User: A tyrosine on one helix of my target lies among the VH side chains of an antibody Fv. The target is a helix-turn-helix protein from Negativicutes, possibly a single domain of it.

Target: MFAMRYKQIGAKIVYYRMLKSMTQEQLAEKAGISASYLSKIEHGKYAKNLPFTTLLLIAQALDVDVCEIIKE

Starting Fv: VH: QVQLVQSGAEVKKPGASVKVSCKASGYTSNNYIMNWVRQAPGQGLEWMGDILIEYGLTQYDKKFQGRVTMTRDTSISTAYMELSRLRSDDTAVYYCARTYVDVEDNTLQEVWGQGTTVTVSS VL: DIQMTQSPSFLSASVGDRVTITCRASQGINKSLAWYQQKPEKAPKRLIYAASNLESGVPSRFSGSGSGTEFTLTISSLQPEDFATYYCQQLYLYPVTFGQGTKLEIK

Predicted starting complex, target first:
Amino acid sequence: MFAMRYKQIGAKIVYYRMLKSMTQEQLAEKAGISASYLSKIEHGKYAKNLPFTTLLLIAQALDVDVCEIIKE
Amino acid sequence: QVQLVQSGAEVKKPGASVKVSCKASGYTSNNYIMNWVRQAPGQGLEWMGDILIEYGLTQYDKKFQGRVTMTRDTSISTAYMELSRLRSDDTAVYYCARTYVDVEDNTLQEVWGQGTTVTVSS
Amino acid sequence: DIQMTQSPSFLSASVGDRVTITCRASQGINKSLAWYQQKPEKAPKRLIYAASNLESGVPSRFSGSGSGTEFTLTISSLQPEDFATYYCQQLYLYPVTFGQGTKLEIK
């Protein structure tokens, strides 16, 4: 299980969201996902079904390269 | 509203370390970034790094890699920046800055500490 | 690293003038740019975020525009309290970087 990596990815999403002055609701809306689902992603508490396309949509909404979110 | 209060001015010799504190008052959430920015006399703003408070995740400008440590103590709503092996060109005003959500209108705001002057002289 | 270059470095103007300060990024940063105002011996204050969004409480005479590599801060009618140093900041890529500053002085 990669629990710590998923927590790091969530933390990176929070980091960039705050850097860009976006609320969780604003990011979720722009990424086309529910705020509840984004909250789980940010806390590393999502089920094993986090599609890479969802990460791409979040990265696009944040205006960052997805590699910045997934790298250590 | 949130206010950031920094520790007082410091005078240090080359080779020493300094630890600046930044205490948040008012609404305090652990889910925010604290930024550290310095400004040498007569110079512009220089970003040093930041810390995502809830997670302790830090990112530093490579210029300070190996000399800077950013930490926090969430129990007292305080962030710290420690800079080691001080040199005379580390003489600057050191600022902390963060965003927060205004609880009355649910908007993101940005607030800066008052600055901490660190003087490094032989 | 993304370098931010402001022009002019120094600007002298009179109350009532329209003032434009520019900021150029060394690579595309989309709209991930903020503008700050700093008065002597004070902490900086954010005026504009995401290139064009006015911070709460900032007078409407301030406006920002641009995308990609070229950005402007405009003060439509300069007031006495606007004499300060102005900085742009990119937040597109780590590390965060500031422009070198534009000092706006009274003529």

Advisor: That tyrosine is target Y15. Binder residues carry a VH or VL label here, and numbering runs sequentially along each chain, not by an antibody scheme. All structures, and all verdicts on whether binding rises, falls or holds, are computed rather than measured.

User: VL I29, in CDR-L1, has no steady target contact. Would I to H at position 29 compromise the binder's hold?

Advisor: Unlikely; the predicted hold stays about the same. Histidine also makes no lasting contact, which may be why. The starting Fv remains the best design so far.

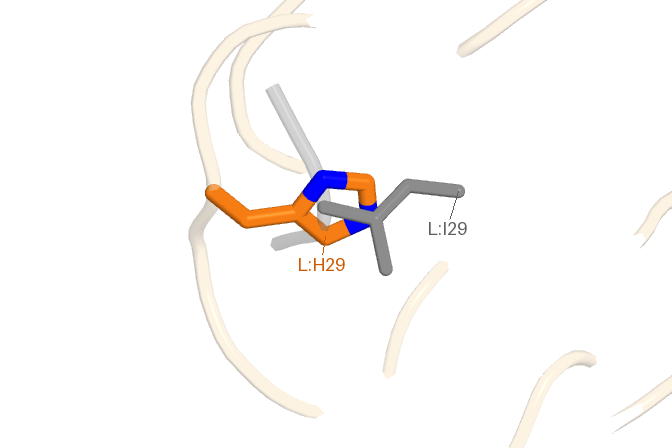
VL I to H at position 29, with the old side chain gray and the new one orange; target residues, blue in close-ups, are too distant to appear. Dashes in these pictures mark polar contacts in a single prediction; a bond that most other predictions lack is treated as absent in the text.

User: VH Q59, in CDR-H2, rests against target Y15. Should Q to W at position 59, with VL I to R at position 29, go into affinity maturation?

Advisor: Optional; predicted binding seems unaffected, so neither is kept. Tryptophan meets target K12 and Y15, and arginine grazes target D63. Losses may offset this: VH L57 leaves target A11, and VL N30 loses its hydrogen bond to D63.

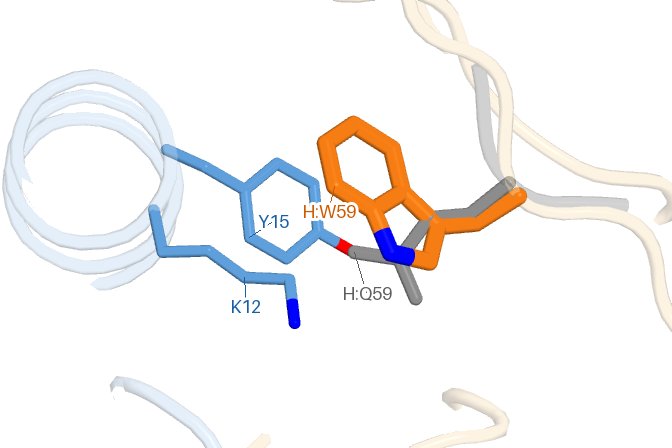
VH Q to W at position 59, with target K12 and Y15.

User: VL Y94, in CDR-L3, only brushes target Y16. Quick check on Y to L at position 94: gain, loss, or wash?

Advisor: A large predicted gain, making this the best design so far. Leucine settles against target Y15, VH I33 reaches target L19, and the VL L91 backbone hydrogen-bonds to target K20. A smaller nonpolar side chain probably lets the surrounding loops seat better on the helix.

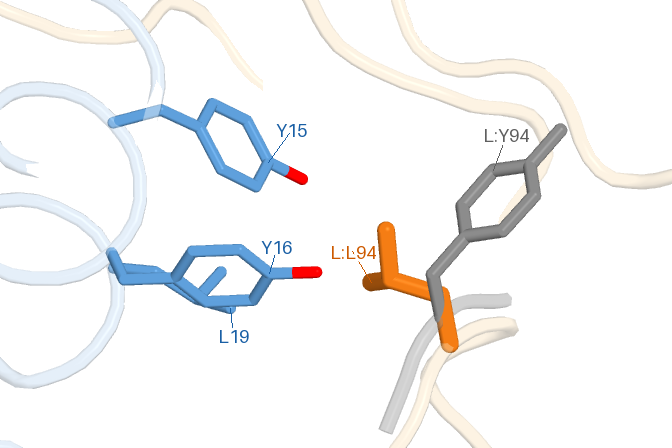
VL Y to L at position 94, with target Y15, Y16 and L19.

User: In that design, VH N31 of CDR-H1 grazes target M18. Would N to Q at position 31 tighten or loosen the grip?

Advisor: Neither, by prediction, so asparagine stays. The longer amide skims target M18 and H43, apparently too lightly to matter.

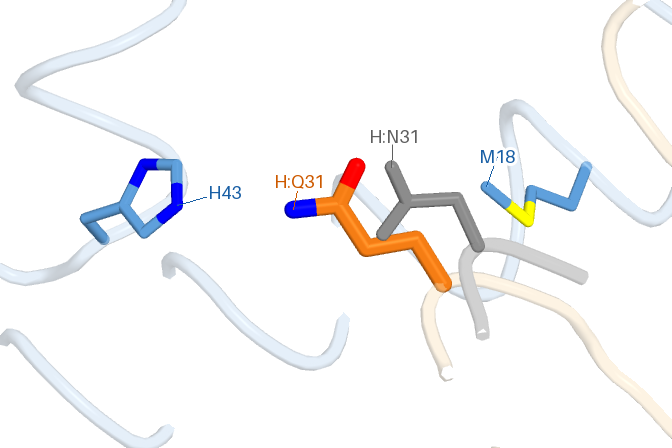
VH N to Q at position 31, with target M18 and H43.

User: VH E54, in CDR-H2, just reaches target H43. Would E to L at position 54 compromise the hold?

Advisor: Probably not; the modelled hold is much the same, and the edit is set aside. Leucine finds no steady partner, while contacts elsewhere come and go. The glutamate's charge seems to contribute little.

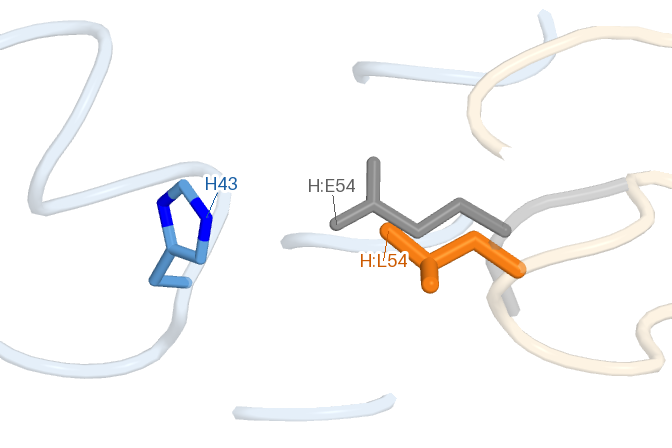
VH E to L at position 54, with target H43.

User: VL N30 in CDR-L1 hydrogen-bonds to target D63, and both it and VL Y92 in CDR-L3 lie against that residue. Should N to D at position 30 and Y to F at position 92 go into maturation?

Advisor: No; together they are predicted to undermine binding. Both new residues touch D63, but the aspartate brings negative charge against negative charge. Hydrogen bonds from VL S32 to target D63 and VL L91 to target K20 also go. Repulsion is plausible, though this variant cannot separate the edits.

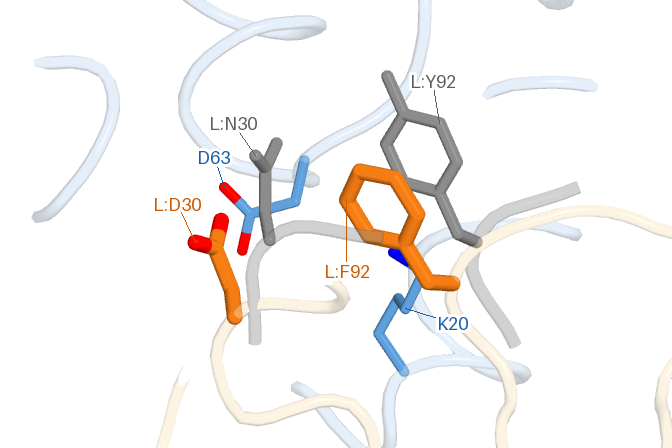
VL N to D at position 30 and Y to F at position 92, with target K20 and D63.

User: Back to VH E54 and its faint contact with target H43. Is E to D at position 54 a gain, loss, or wash?

Advisor: A predicted wash, so glutamate stays. The shorter acid has no stable target contact. With leucine also tolerated, this position looks peripheral.

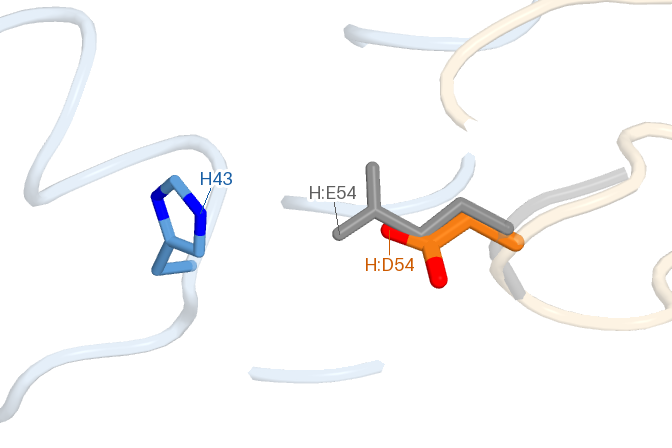
VH E to D at position 54, with target H43.

User: VH D50, in CDR-H2, sits against target Y15 and hydrogen-bonds to it. Would D to Y at position 50 tighten or loosen the grip?

Advisor: Loosen it greatly, the prediction says. The new ring touches Y15 without the hydrogen bond, and the binder shifts, trading contacts across the site. The missing bond and the added bulk could both contribute.

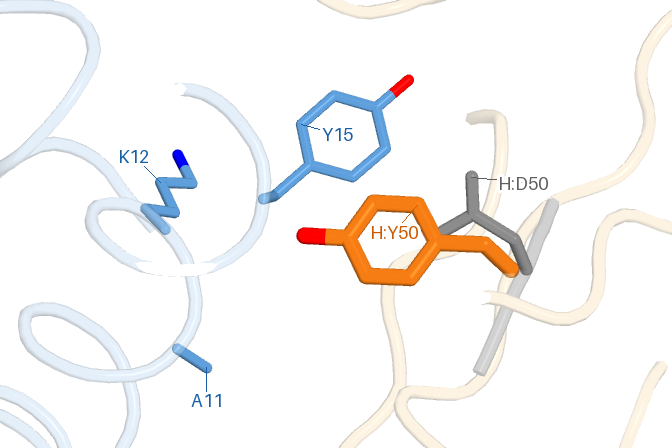
VH D to Y at position 50, with target A11, K12 and Y15, and the old binder laid onto the new pose.

User: VH I33, in CDR-H1, covers target Y15, M18 and L19, while VL L94 touches Y15. Do VH I to S at position 33 and VL L to Y at position 94 belong in maturation?

Advisor: No; predicted binding falls sharply. Serine merely grazes M18, and although the tyrosine contacts target Y15 and Y16, VH D50 loses its bond to Y15. Undoing the earlier leucine edit could explain much of the drop, so the serine's own cost is uncertain.

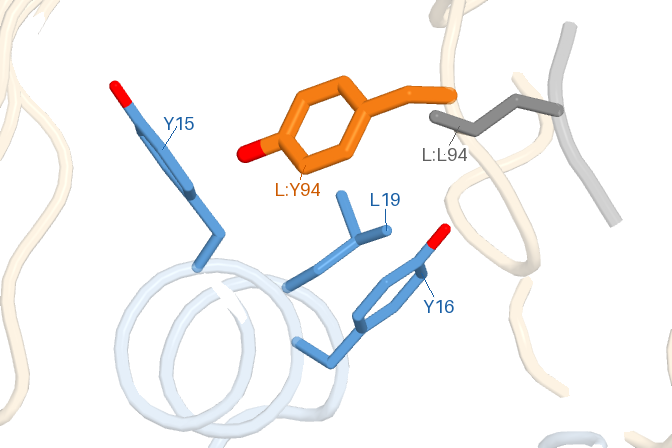
VL L to Y at position 94, with target Y15, Y16 and L19.

User: VH Y32, in CDR-H1, skims target M18. Y to F at position 32: gain, loss, or wash?

Advisor: A computed wash, and it is not carried forward. Phenylalanine skims M18 too, suggesting that the hydroxyl adds little.

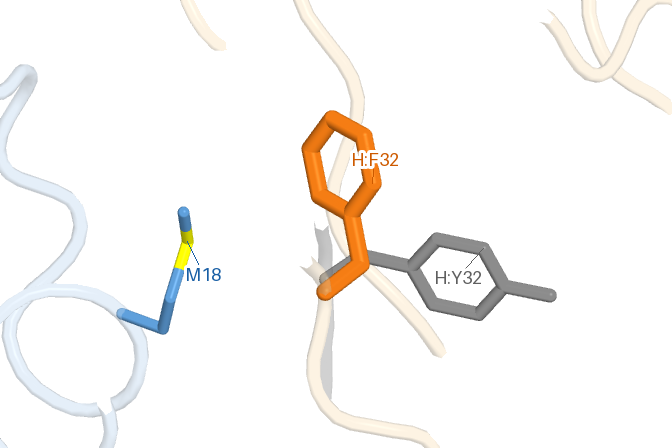
VH Y to F at position 32, with target M18.

User: Take VH D50 again, the hydrogen-bond partner of target Y15. Would D to L at position 50 tighten or loosen the grip?

Advisor: The predicted grip is far looser. Leucine touches Y15, but the pose moves and VH Y55 loses its bond to the target E42 backbone. Since leucine and tyrosine both fare badly, the likely need is a compact hydrogen-bond acceptor for the Y15 hydroxyl.

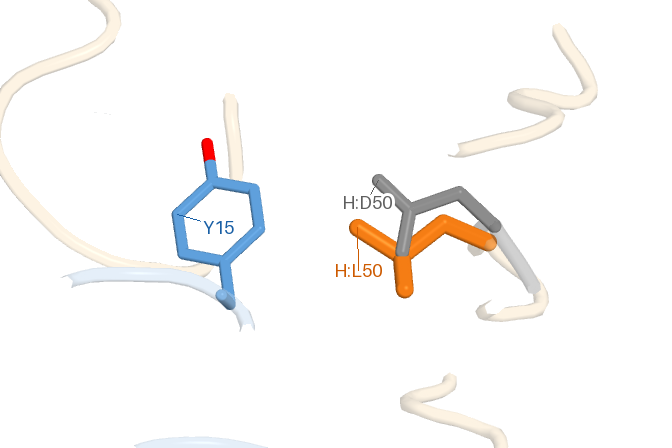
VH D to L at position 50, with target Y15 and the old binder superimposed on the new pose.

User: VL N30 still hydrogen-bonds to target D63. Would N to D at position 30, on its own, compromise the hold?

Advisor: Yes, the modelled hold weakens. Aspartate puts a like charge near D63 and cannot donate the amide's hydrogen bond. VL bonds to target K20 and S21 disappear too, as does the one from VL S32 to D63. This edit is thus enough for a loss without the phenylalanine paired with it earlier.

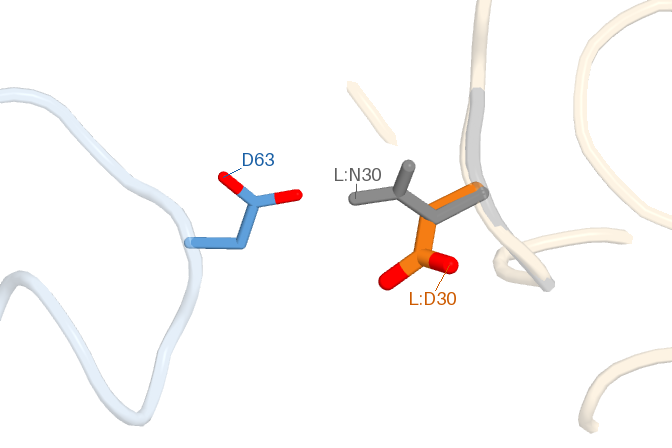
VL N to D at position 30, with target D63 and the old binder overlaid on the new pose.

User: VL S32, in CDR-L1, hydrogen-bonds to target K20 and D63. Should S to N at position 32 go into maturation?

Advisor: Yes; it is predicted to boost binding, and it joins VL L94 in the best design so far. Asparagine keeps both bonds and also leans against K20. That extra packing may outweigh the loss of the VL L91 backbone bond to K20 and the VL L93 contact with target E68.

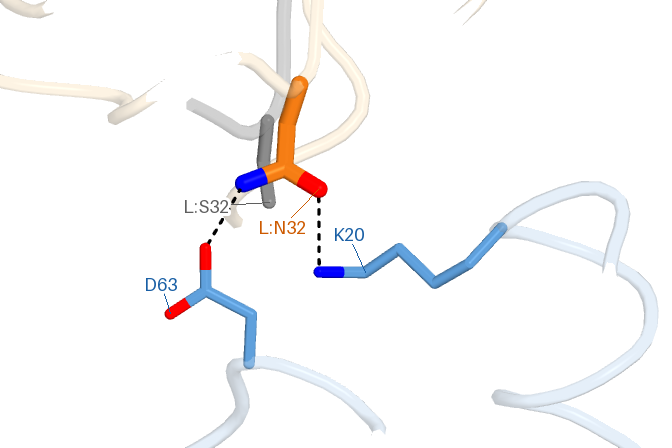
VL S to N at position 32, with target K20 and D63.

User: VL L91, in CDR-L3, rests on target L19. Quick check on L to D at position 91: gain, loss, or wash?

Advisor: A predicted loss. Aspartate still touches L19, but a carboxylate against a nonpolar side chain probably gives up water without gaining a polar partner.

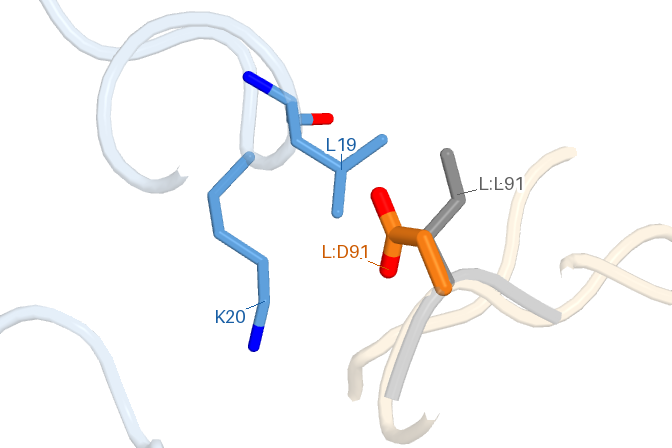
VL L to D at position 91, with target L19 and K20.

User: VH Y55, in CDR-H2, lies over target A11 and V14 and hydrogen-bonds to the target E42 backbone. Would Y to E at position 55 tighten or loosen the grip?

Advisor: Neither is expected, so tyrosine stays. Glutamate keeps only the A11 contact, and VH N31 slips off target M18. The contacts do not explain why this costs so little.

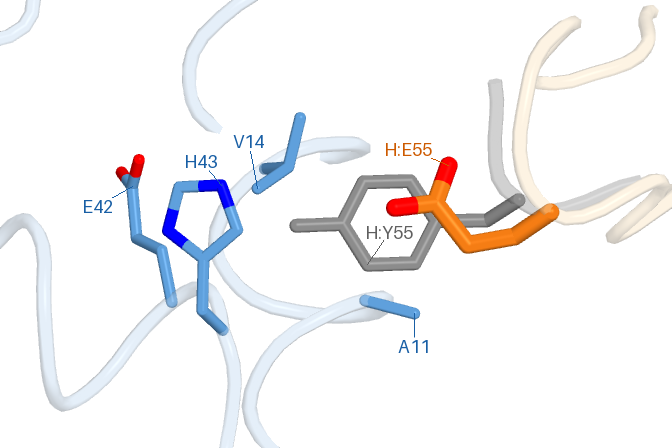
VH Y to E at position 55, with target A11, V14, E42 and H43.

User: VH L57, in the same loop, nestles against target A11, K12 and Y15. Would L to D at position 57 compromise the hold?

Advisor: Yes, severely in the prediction. Aspartate hardly reaches A11, and VH L52 comes away from target V14 and Y15. The two leucines probably form a nonpolar patch that a short, charged side chain disrupts.

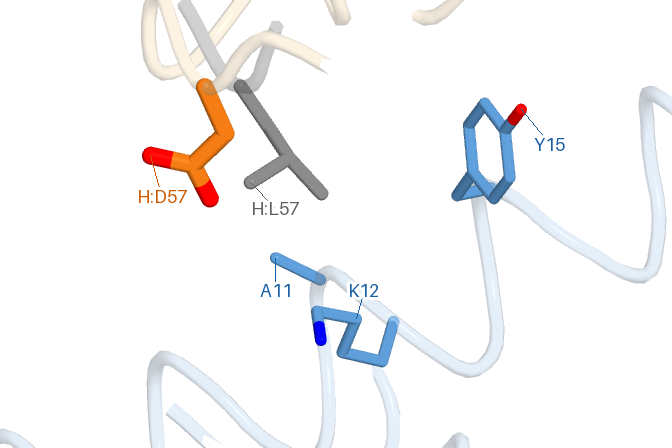
VH L to D at position 57, with target A11, K12 and Y15.

User: In CDR-H3, VH V101 contacts target T23 and VH L108 contacts target S21. Should V to L at position 101 and L to I at position 108 go into maturation?

Advisor: Yes; computed binding improves, and both enter the best design so far. VH L101 brushes target M18 and T23, while VH I108 lies against target S21 and M22. VL L91 regains its backbone bond to target K20, and VL L94 moves from target Y15 to Y16, though CDR-H1 loses some packing. A better fit to the target loop may be responsible, but neither edit can be credited alone.

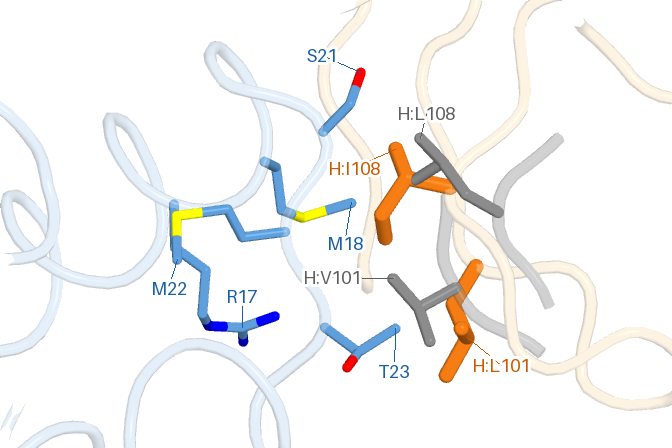
VH V to L at position 101 and L to I at position 108, with target M18, S21, M22 and T23.

User: VH T99, also in CDR-H3, lightly touches target M18. T to F at position 99: gain, loss, or wash?

Advisor: A modelled loss, so threonine stays. Phenylalanine reaches target L19, but VH Y55 leaves target V14, VH L57 leaves target Y15, and the VL L91 backbone bond breaks. The ring may wedge the surfaces apart.

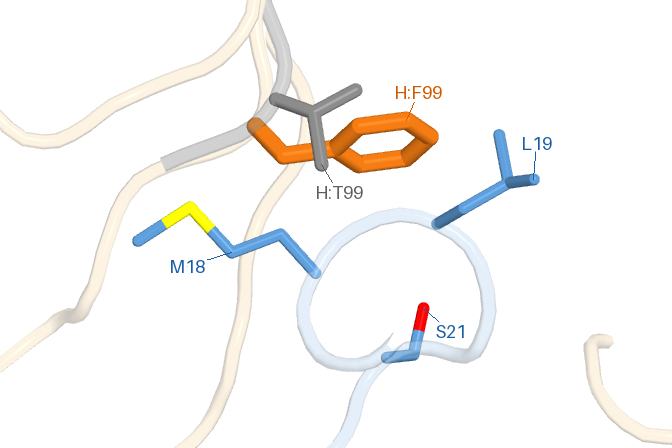
VH T to F at position 99, with target M18, L19 and S21.

User: Which design comes out best overall?

Advisor: The one with VL Y to L at position 94, VL S to N at position 32, VH V to L at position 101 and VH L to I at position 108. It is predicted to bind far better than the start, with a confidently modelled interface.

Final Fv: VH: QVQLVQSGAEVKKPGASVKVSCKASGYTSNNYIMNWVRQAPGQGLEWMGDILIEYGLTQYDKKFQGRVTMTRDTSISTAYMELSRLRSDDTAVYYCARTYLDVEDNTIQEVWGQGTTVTVSS VL: DIQMTQSPSFLSASVGDRVTITCRASQGINKNLAWYQQKPEKAPKRLIYAASNLESGVPSRFSGSGSGTEFTLTISSLQPEDFATYYCQQLYLLPVTFGQGTKLEIK

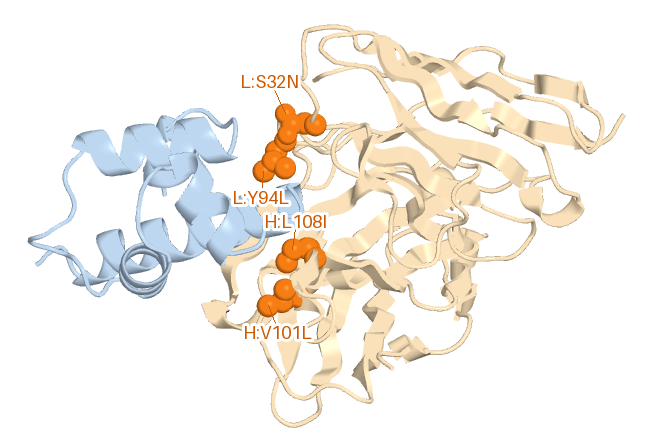
The final complex, with the target pale blue, the binder pale orange and side chains that differ from the start as orange spheres.

User: What does this target want from a binder?

Advisor: The predictions favor a hydrogen bond from VH D50 to target Y15, surrounded by nonpolar packing along the helix from VH I33, L52 and L57 and VL L91 and L94. They favor neutral amides at VL 30 and 32, facing the charged patch of target D63 and K20, and the pairing of VH L101 and I108 beside the target loop from S21 to T23.

They disfavor aspartate at VL 30, VL 91 or VH 57, a leucine or tyrosine at VH 50, and bulky rings at VL 94 or VH 99. VL 29 and VH 31, 32, 54, 55 and 59 tolerate the edits tried, with no predicted benefit.